# Sequence Changes in a Nanobody Directed at a Protein Tyrosine Phosphatase

## The target, the starting nanobody and the site

The target was a protein tyrosine phosphatase, an enzyme of the class that removes phosphate from tyrosine residues; the chain used may be a single domain of it. The binder was a nanobody of 113 residues. Both chains are numbered sequentially from their first residue.

Target sequence: MSLDRIDIEGTFNFRDIGGSPPSAGDTTVGYGKVFRSDGIAQLTDRSRADIRALGIRTVVDLRDVGERSKLPDALDGLDVEHIELPIFDDHFFPAKQLSREEMKKAAEATGVDLSDRSLSKIYDLMINHFGSRLAKAVDVAAQSCEGGVVFHCSAGKDRTGVVAAFIQTLLGVGRHEILEEYAITSQHLSEGFLENIVRNFADAGISGNLAETATAAPPELMAKILDSIEGKHGENGVEADLLEHGMDPESPEKLRRQLLAPVNREESVQG

Starting binder sequence: EVQLVESGGGVVQPGGSLRLSCVASRIDFRRRYLAWYRQTPGNQRDWLATIKPDGNQNYADSVKGRFTVSRDNAKNTVYLQMNSLRPEDTALYYCRDLNRNYWGQGTLVTVSS

Co-folded model of the target and the binder:
């Protein structure tokens, strides 16, 4: 049973990525540094207070301008830094499902084929066309994790999941643990997320066919992406790929320094 | 069924100390954010302190330096050591599992002037 979710009112996929051990040792990924979430447009006064209680100082919104304008983050009165860092180009996710002709025009304008909206194709676009934005997200994590940082997109699944997987890779987390952490999202989104989208975003035209894509986090997909990057760069391929895409060379060391903690081997401390 | 059971409340004079305990059952305690809150009549519950699974802590400004949160994972217990107590610390004190939003029923602390 996954117990990683933090029950923040108005979210479905809020969690800490801490607790995973690196493959080589006596360390673990520290808690309270890097969090991930679905959209936070529905935060309540209680959930904003809970975000403060978690010690989070920075919120990174990975959504495009269209998504942000429609569903702004509900951070009123919360003393956090809000960083807008879109992974895709502006208006990449339109409010309504595009017609075939609209998709064709968008492909001509961007040079990116939008007619294939399969989950595998979206991930290929992220790593092959938007690698510099993924690298920037990792840099922001390195800059902000001391004070606690949360990354989110709309479902907290794809853009957020890739960023989380890259951070975990730089921390030396084993492949098995990375895939397990990624796949937790399917369970978190299986109850209530789609109903909430339909209830609150009926005008967006979300259909049942898109619902499975909206919630699926198949570990095979993340494995394929990581294998593809390693096939290009060999061992340590994610770090090499991020450096090629402009990651600050200091970011991996800063992440390791800030997030790696000794494994606590003592069972009892105060009694 | 999940239970969080607070204890250790009581009456204490200003400047005194108390240690509250919260014993959790049927949760994966080692992976939980545990927190303490307090409530005075007619007011919302105020956050006081959080302890993370790895033992890192954060505190509300109103109690920093006077209160210390700790955990004993072997006993599934979270503690709140309260020192230099003041009459305004009089409240019902709750522990909470932040991951699942489970609450205890509270323990009363009275600081008599």
């Amino acid at each position: 049973m996954s117990l990683d979710r933090i029950d923040i009112e108005g979210t479905f996929n809020f969690r800490d990525i801490g607790g995973s051990p690196p493959s080589a040792g006596d360390t673990t990924v520290g808690y309270g540094k890097v969090f991930r979430s679905d959209g936070i447009a529905q935060l309540t006064d209680r959930s904003r207070a809970d975000i403060r209680a978690l010690g989070i100082r920075t919120v990174v919104d990975l959504r495009d301008v269209g998504e942000r304008s429609k569903l702004p983050d509900a951070l009123d009165g919360l003393d956090v830094e809000h960083i807008e860092l879109p992974i895709f180009d502006d208006h990449f996710f339109p409010a309504k499902q595009l017609s075939r002709e609209e998709m064709k025009k968008a492909a001509e304008a961007t040079g990116v084929d939008l007619s294939d909206r399969s989950l595998s194709k979206i991930y290929d676009l992220m790593i092959n066309h938007f690698g510099s934005r993924l690298a920037k997200a990792v840099d922001v994590a390195a800059q902000s994790c001391e004070g606690g940082v949360v990354f989110h997109c709309s479902a907290g699944k794809d853009r957020t999941g890739v960023v989380a997987a890259f951070i975990q890779t730089l921390l030396g987390v084993g492949r098995h643990e990375i895939l397990e952490e990624y796949a937790i999202t399917s369970q978190h989104l299986s109850e209530g997320f789609l109903e909430n989208i339909v209830r609150n975003f009926a005008d967006a035209g979300i259909s049942g066919n898109l619902a499975e894509t909206a919630t699926a986090a198949p570990p095979e997909l993340m494995a394929k992406i990581l294998d593809s990057i390693e096939g290009k760069h060999g061992e340590n391929g994610v770090e090499a790929d991020l450096l090629e895409h402009g990651m600050d060379p200091e970011s991996p060391e800063k992440l390791r320094r800030q997030l790696l903690a000794p494994v606590n081997r003592e069972e009892s401390v105060q009694g | 069924e999940v239970q969080l059971v607070e204890s250790g409340g009581g009456v204490v004079q200003p400047g005194g100390s108390l240690r509250l305990s919260c014993v959790a059952s049927r949760i994966d305690f080692r992976r939980r954010y545990l927190a303490w809150y307090r409530q005075t009549p007619g007011n919302q519950r105020d956050w006081l302190a959080t302890i993370k699974p790895d033992g890192n802590q954060n505190y509300a400004d109103s109690v920093k330096g006077r209160f210390t949160v700790s955990r004993d994972n072997a006993k599934n217990t979270v503690y709140l050591q309260m020192n230099s107590l003041r009459p305004e610390d009089t409240a019902l004190y709750y522990c909470r599992d932040l991951n699942r939003n489970y609450w205890g029923q509270g323990t009363l602390v009275t600081v008599s002037s």

All structures and binding outcomes described here were computed by a structure prediction model; none was measured in an assay.

The site on the target combined the N-terminal loop (M1 to D7), the loop around Y31 and G32, and a helical stretch from R46 to L54, with E267 at the edge. It therefore offered acidic groups (D4, D7, D16, D50), nonpolar surface (I6, F35, L54) and exposed backbone.

In the starting model, binder Y33 in CDR1 packed on target I6, F35 and L54 and hydrogen-bonded to D16 and the backbone of G32. In CDR2, T50 and N58 hydrogen-bonded to the backbone of target A53, K52 packed on G32, and P53 and D54 lay against Y31. In CDR3, R96 formed a salt bridge with D50, although target R46 was also close, and the backbone of N99 paired with that of D7. Framework residue W47 packed on A53.

Each candidate below was compared with the reference, the best design so far, and replaced it only when predicted to bind better.

## R30Y/P53L

The first candidate changed R30 in CDR1 to tyrosine and P53 in CDR2 to leucine. Swapping in R30Y/P53L gave what was predicted to be a much weaker binder, and the starting design remained the reference. R30 had only approached target E267, while P53 had packed on Y31. The model settled on no reliable placement for either new residue. Loss of the positive charge near E267 may have contributed, but the two mutations cannot be separated.

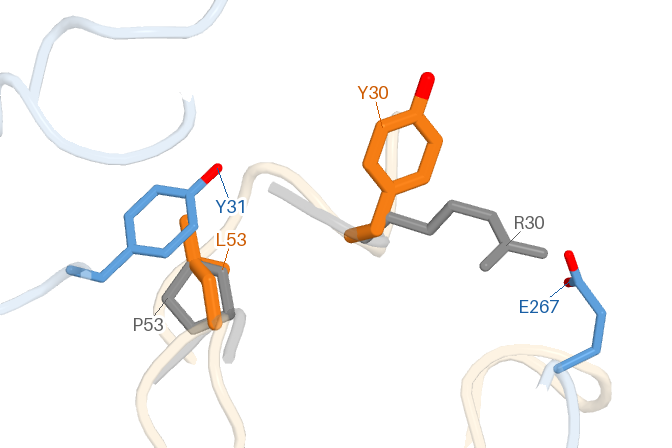
Close-up of R30Y and P53L, laid onto the earlier design's pose, with the old side chains gray, the new ones orange and target residues Y31 and E267 blue. Each close-up shows one of several predicted models, with close polar atoms joined by dashes; only those that persist from model to model count as bonds in the text.

## L98Y/R100Y

Two CDR3 residues, L98 and R100, were both replaced by tyrosine. In terms of binding the target, L98Y/R100Y presumably made the binder far inferior to the reference, which was kept. L98 had sat lightly against target I6, D7, D50 and L54, and R100 had been near R5 and D7. With the tyrosines, the model gave no dependable interface. Tyrosine is bulkier than leucine and lacks arginine's charge, so either substitution could plausibly have done the damage.

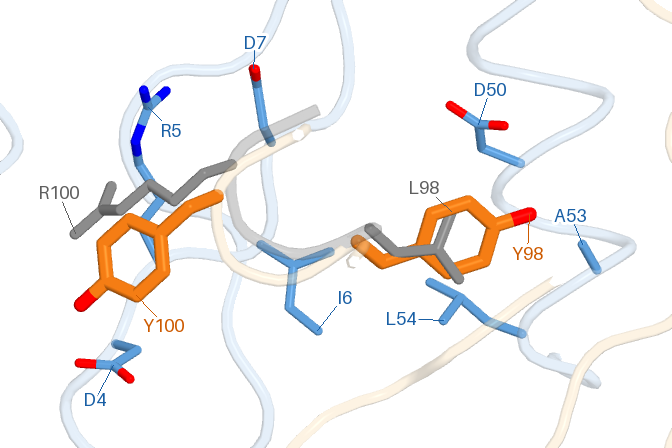
Close-up of L98Y and R100Y beside target residues D4, R5, I6, D7, D50, A53 and L54.

## G55S/L98M

This candidate combined G55S in CDR2 with L98M in CDR3. When introduced into the binder, G55S/L98M improved predicted binding to the target, and the pair was carried forward as the new reference. Binder residue 55 had no steady contact with the target before or after the change. At position 98, the light touch of leucine became firmer packing of methionine on target D50 and L54. Methionine's flexible, nonpolar side chain probably suited this surface, although the pair was never split.

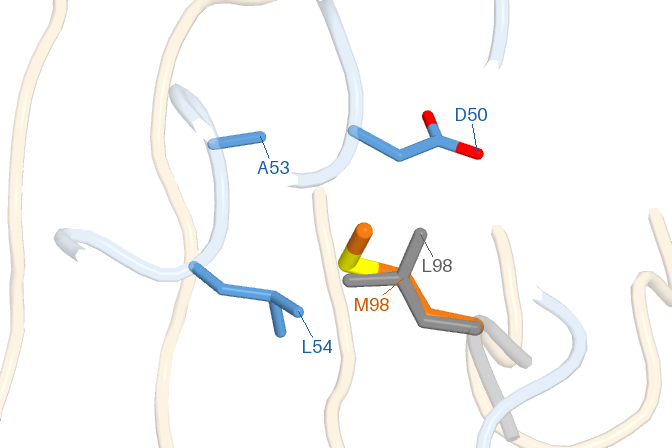
Close-up of L98M beside target residues D50, A53 and L54.

## R30L/N99L

Leucine was placed at both R30 in CDR1 and N99 in CDR3. The predicted outcome of R30L/N99L was a strongly destabilized complex, and the reference stood. L30 packed on target N264, whereas R30 had lain near the acidic E266 and E267. L99 gained packing on I6, D16 and Y31, but the backbone pairing with D7 was lost. Elsewhere, Y33 no longer packed on I6, K52 left Y31, and D54 lost its hydrogen bond to the backbone of Y31. New contacts from binder Y37 to D50 and from M98 to A53 did not compensate. The added nonpolar contact seems to have come at the expense of better-placed polar ones.

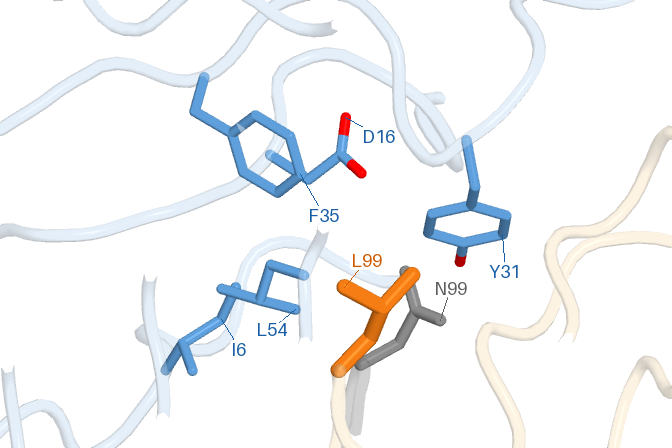
Close-up of N99L, with the old binder laid onto the new pose, beside target residues I6, D16, Y31, F35 and L54.

## P53F/R96Y

Here P53 in CDR2 became phenylalanine and R96 in CDR3 became tyrosine. Swapped into the reference, P53F/R96Y was predicted to impair binding severely, and it was not retained. P53 had packed on target Y31, and R96 had formed the salt bridge with D50. Neither replacement was placed with confidence. Tyrosine cannot supply the positive charge that D50 had faced, which is a likely part of the loss, though P53F may share in it.

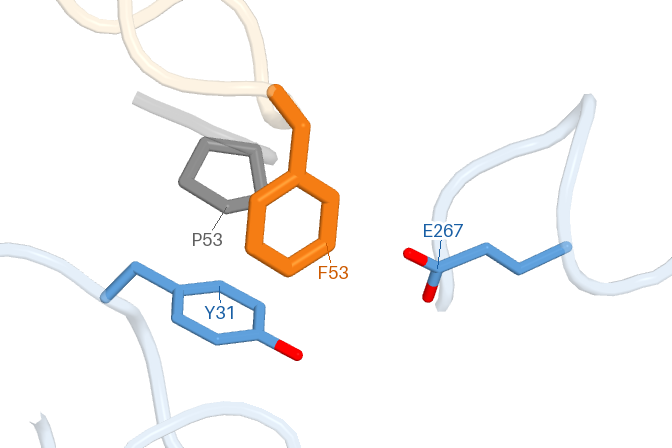
Close-up of P53F beside target residues Y31 and E267.

## N58D/R100P

The next candidate carried N58D in CDR2 and R100P in CDR3. With N58D/R100P, the binder was expected to bind far less tightly, so the reference did not change. The side chain of N58 had hydrogen-bonded to the backbone of target A53, and R100 had hovered near D7. The model offered no trustworthy position for aspartate or proline. Both mutations made the binder's charge more negative close to an acidic part of the target, which may have been unfavorable.

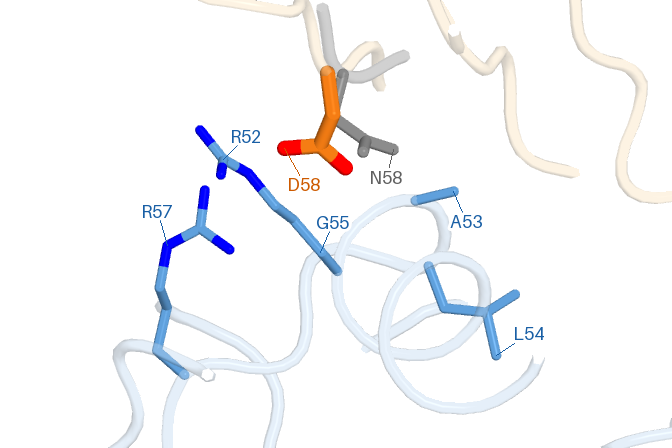
Close-up of N58D beside target residues R52, A53, L54, G55 and R57.

## R31T/Y33D

Two CDR1 mutations followed, R31T and Y33D. Swapping in R31T/Y33D produced a predicted binder much weaker than the reference, which was retained. R31 had only skirted target S2, L3 and D4. Y33 was far more engaged: it packed on I6, D16 and L54 and hydrogen-bonded to D16 and the backbone of G32. No convincing arrangement replaced these contacts. Aspartate has no aromatic ring and would bring a negative charge towards D16, a probable reason for the loss.

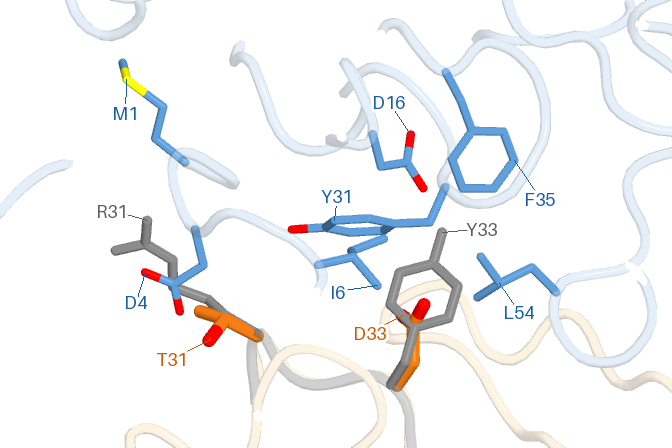
Close-up of R31T and Y33D, laid onto the earlier design's pose, beside target residues M1, D4, I6, D16, Y31, F35 and L54.

## Y33F/N99L

Y33F, which removes only the tyrosine hydroxyl, was tested together with N99L. In terms of binding, Y33F/N99L presumably left the binder far inferior to the reference, and it was set aside. The binder shifted on the target. F33 packed on Y31, G32 and L54 but lost both hydrogen bonds of Y33, while L99 packed on I6 and Y31 without the backbone pairing to D7. K52 lost its packing on Y31 and G32, and D54 its hydrogen bond to the backbone of Y31; Y37 gained a hydrogen bond to D50, and W47 packed on R52. Replacing polar N99 with a larger nonpolar residue may have driven the shift, but the pair leaves this open.

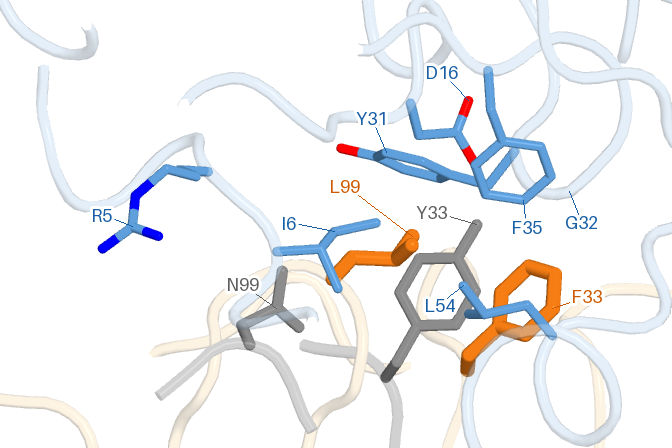
Close-up of Y33F and N99L beside target residues R5, I6, D16, Y31, G32, F35 and L54.

## Y33R/N58A

This candidate joined Y33R in CDR1 to N58A in CDR2. When introduced into the binder, Y33R/N58A was predicted to impair binding greatly, and the reference was unchanged. The packing and hydrogen bonds of Y33 were at stake, as was the hydrogen bond from N58 to the backbone of target A53. The model could not place either new side chain reliably. Arginine's charge might have been expected to suit D16, so the missing aromatic ring is the more plausible problem at position 33.

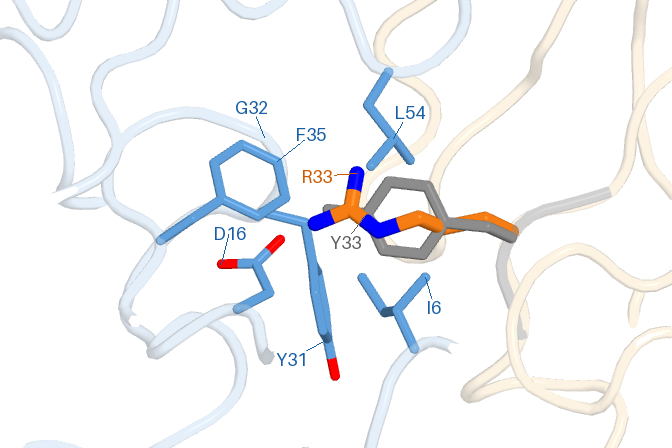
Close-up of Y33R, laid onto the earlier design's pose, beside target residues I6, D16, Y31, G32, F35 and L54.

## R30H/P53F/N99E

Three mutations were combined: R30H in CDR1, P53F in CDR2 and N99E in CDR3. The predicted outcome of R30H/P53F/N99E was a heavily destabilized complex, and the reference was kept. The original residues had lain near E266 and E267, packed on Y31, and paired through the backbone with D7, respectively. None of the replacements had a well-defined position. Glutamate beside D7 probably introduced charge repulsion, but the contributions of the three cannot be distinguished.

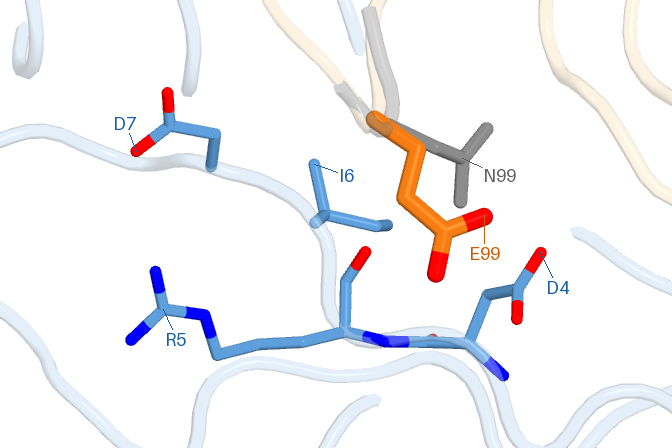
Close-up of N99E, laid onto the earlier design's pose, beside target residues D4, R5, I6 and D7.

## Y33N/N99I

Y33N in CDR1 was paired with N99I in CDR3. Swapped into the reference, Y33N/N99I was predicted to reduce binding sharply, and it was discarded. Y33 had covered I6, D16 and L54, and N99 had held the backbone pairing with D7. The model found no credible pose for the pair. Asparagine is polar, but it is smaller than tyrosine and has no ring to cover the nonpolar surface, which may explain part of the loss.

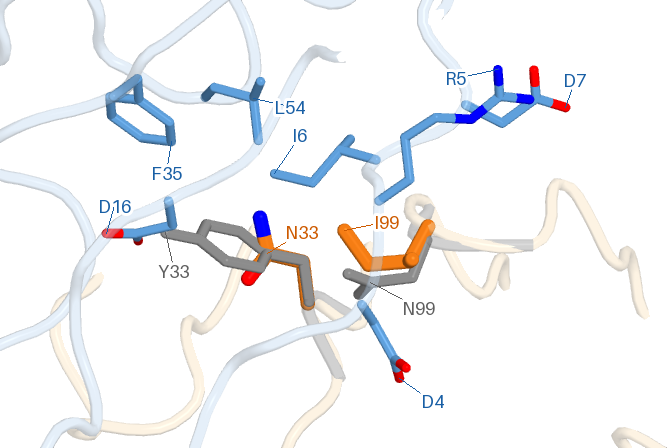
Close-up of Y33N and N99I, laid onto the earlier design's pose, beside target residues D4, R5, I6, D7, D16, F35 and L54.

## R30T/R32K

Two CDR1 arginines were altered, giving R30T and R32K. With R30T/R32K, the binder was expected to bind less tightly, a clear loss but not among the largest, and the reference remained. K32 preserved the salt bridge that R32 had made with target D4, whereas T30 had no steady contact. There were gains elsewhere: R31 hydrogen-bonded to Y31, N58 to the backbone of L54, and the backbone of M98 to that of D7. Losing the positive charge near E266 and E267 may have outweighed them, but the contacts do not settle the matter.

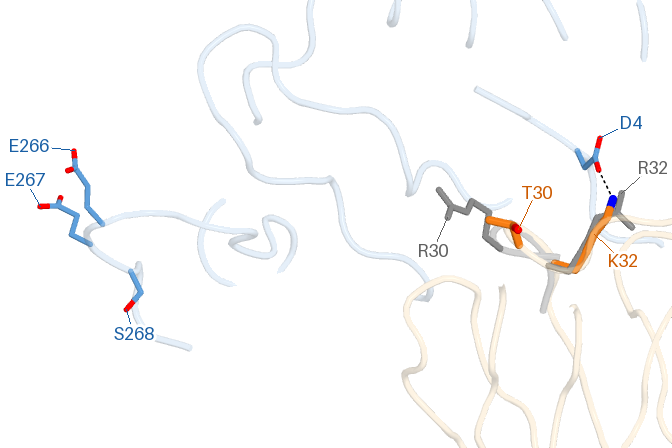
Close-up of R30T and R32K beside target residues D4, E266, E267 and S268.

## R96E/R100H

In CDR3, R96 was changed to glutamate and R100 to histidine. Swapping in R96E/R100H yielded a much weaker predicted binder, and the reference was retained. R96 had formed the salt bridge with target D50 despite the nearby R46, and R100 had been close to D7. Neither new residue was confidently placed. Glutamate reverses the charge facing D50, so repulsion is a likely contributor.

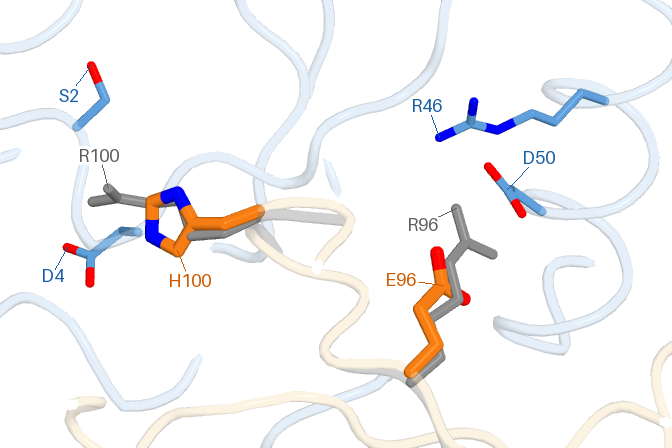
Close-up of R96E and R100H beside target residues S2, D4, R46 and D50.

## K52Y/N58V

Two CDR2 residues were changed, K52 to tyrosine and N58 to valine. In terms of binding the target, K52Y/N58V presumably made the binder superior to the reference, and both mutations were carried forward. K52 had packed on target Y31 and G32; Y52 kept those contacts, added packing on L54 and hydrogen-bonded to its backbone. V58 gave up the hydrogen bond to the backbone of A53 but packed on target G55. Binder Y33 also came to pack on Y31. The larger aromatic surface at position 52 probably helped, though the effect of N58V was not isolated.

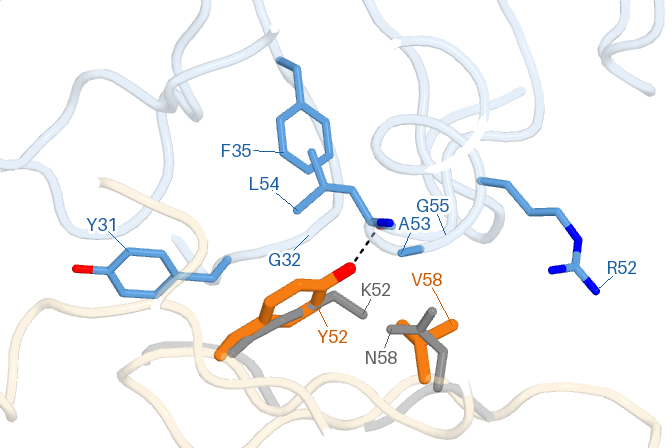
Close-up of K52Y and N58V beside target residues Y31, G32, F35, R52, A53, L54 and G55.

## Y33F/L34M/Y52M

The last candidate combined Y33F and L34M in CDR1 with Y52M in CDR2. When introduced into the new reference, Y33F/L34M/Y52M improved predicted binding again, and it became the reference in turn. F33 kept the packing on target I6, D16, Y31 and L54 while losing the hydrogen bond to D16. M52 still packed on Y31, G32 and L54 without the hydrogen bond to the backbone of L54. Residue 34 had no steady contact in either form. N56 gained a hydrogen bond to the backbone of Y31, the backbone of M98 paired with that of D7, and N101 packed on D7. Retained nonpolar packing, together with these new contacts, may account for the gain.

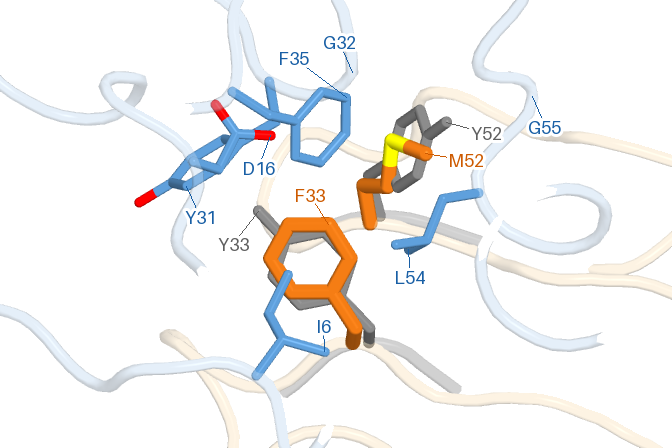
Close-up of Y33F and Y52M beside target residues I6, D16, Y31, G32, F35, L54 and G55.

## The final design

This last candidate was the best overall and was predicted to bind far better than the starting design. It carried Y33F, L34M, K52M, G55S, N58V and L98M.

Final binder sequence: EVQLVESGGGVVQPGGSLRLSCVASRIDFRRRFMAWYRQTPGNQRDWLATIMPDSNQVYADSVKGRFTVSRDNAKNTVYLQMNSLRPEDTALYYCRDMNRNYWGQGTLVTVSS

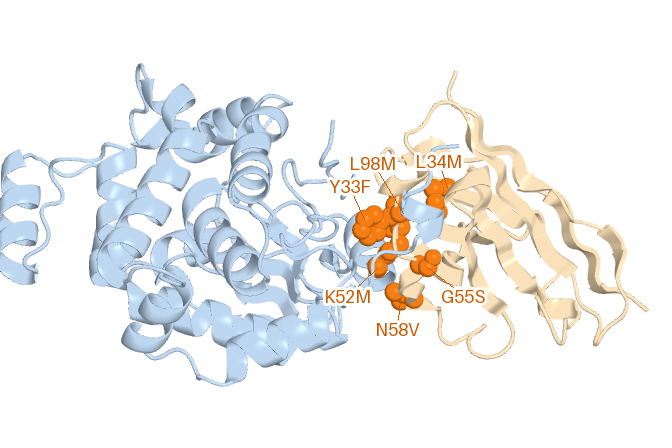
The whole final complex, with the target pale blue, the binder pale orange and the side chains that differ from the start shown as orange spheres.

## What this target wants from a binder

The predictions favor an aromatic residue at position 33, packed against target I6, Y31 and L54. Tyrosine and phenylalanine both served, so the hydroxyl appears dispensable, whereas aspartate, arginine and asparagine all appeared in failing combinations. Position 52 favors a side chain that spreads over Y31, G32 and L54; tyrosine and then methionine accompanied gains. Methionine also suited position 98, against D50 and L54, where tyrosine coincided with a large loss.

Positive charge is favored opposite the target's acidic groups: R96 facing D50, R32 facing D4, and R100, which formed a salt bridge with D4 in the final model. Every candidate that removed the charge at 96 or 100 was predicted to be much worse, though always alongside another mutation. Keeping R30 near E266 and E267 also looks prudent.

Proline at 53, against Y31, and asparagine at 99, paired with D7, are best left alone, since leucine and phenylalanine at 53, and leucine, isoleucine and glutamate at 99, all accompanied large losses. At 58, valine was tolerated in a better design, while aspartate and alanine appeared in much poorer ones; the lost hydrogen bond alone therefore cannot explain those results. T50, D54 and N56 add hydrogen bonds to the target's backbone and merit keeping, although none was tested by mutation.

Above all, the predictions advise against placing negative charge near D7, D16 or D50, and against trading the polar contacts of CDR3 for extra nonpolar bulk.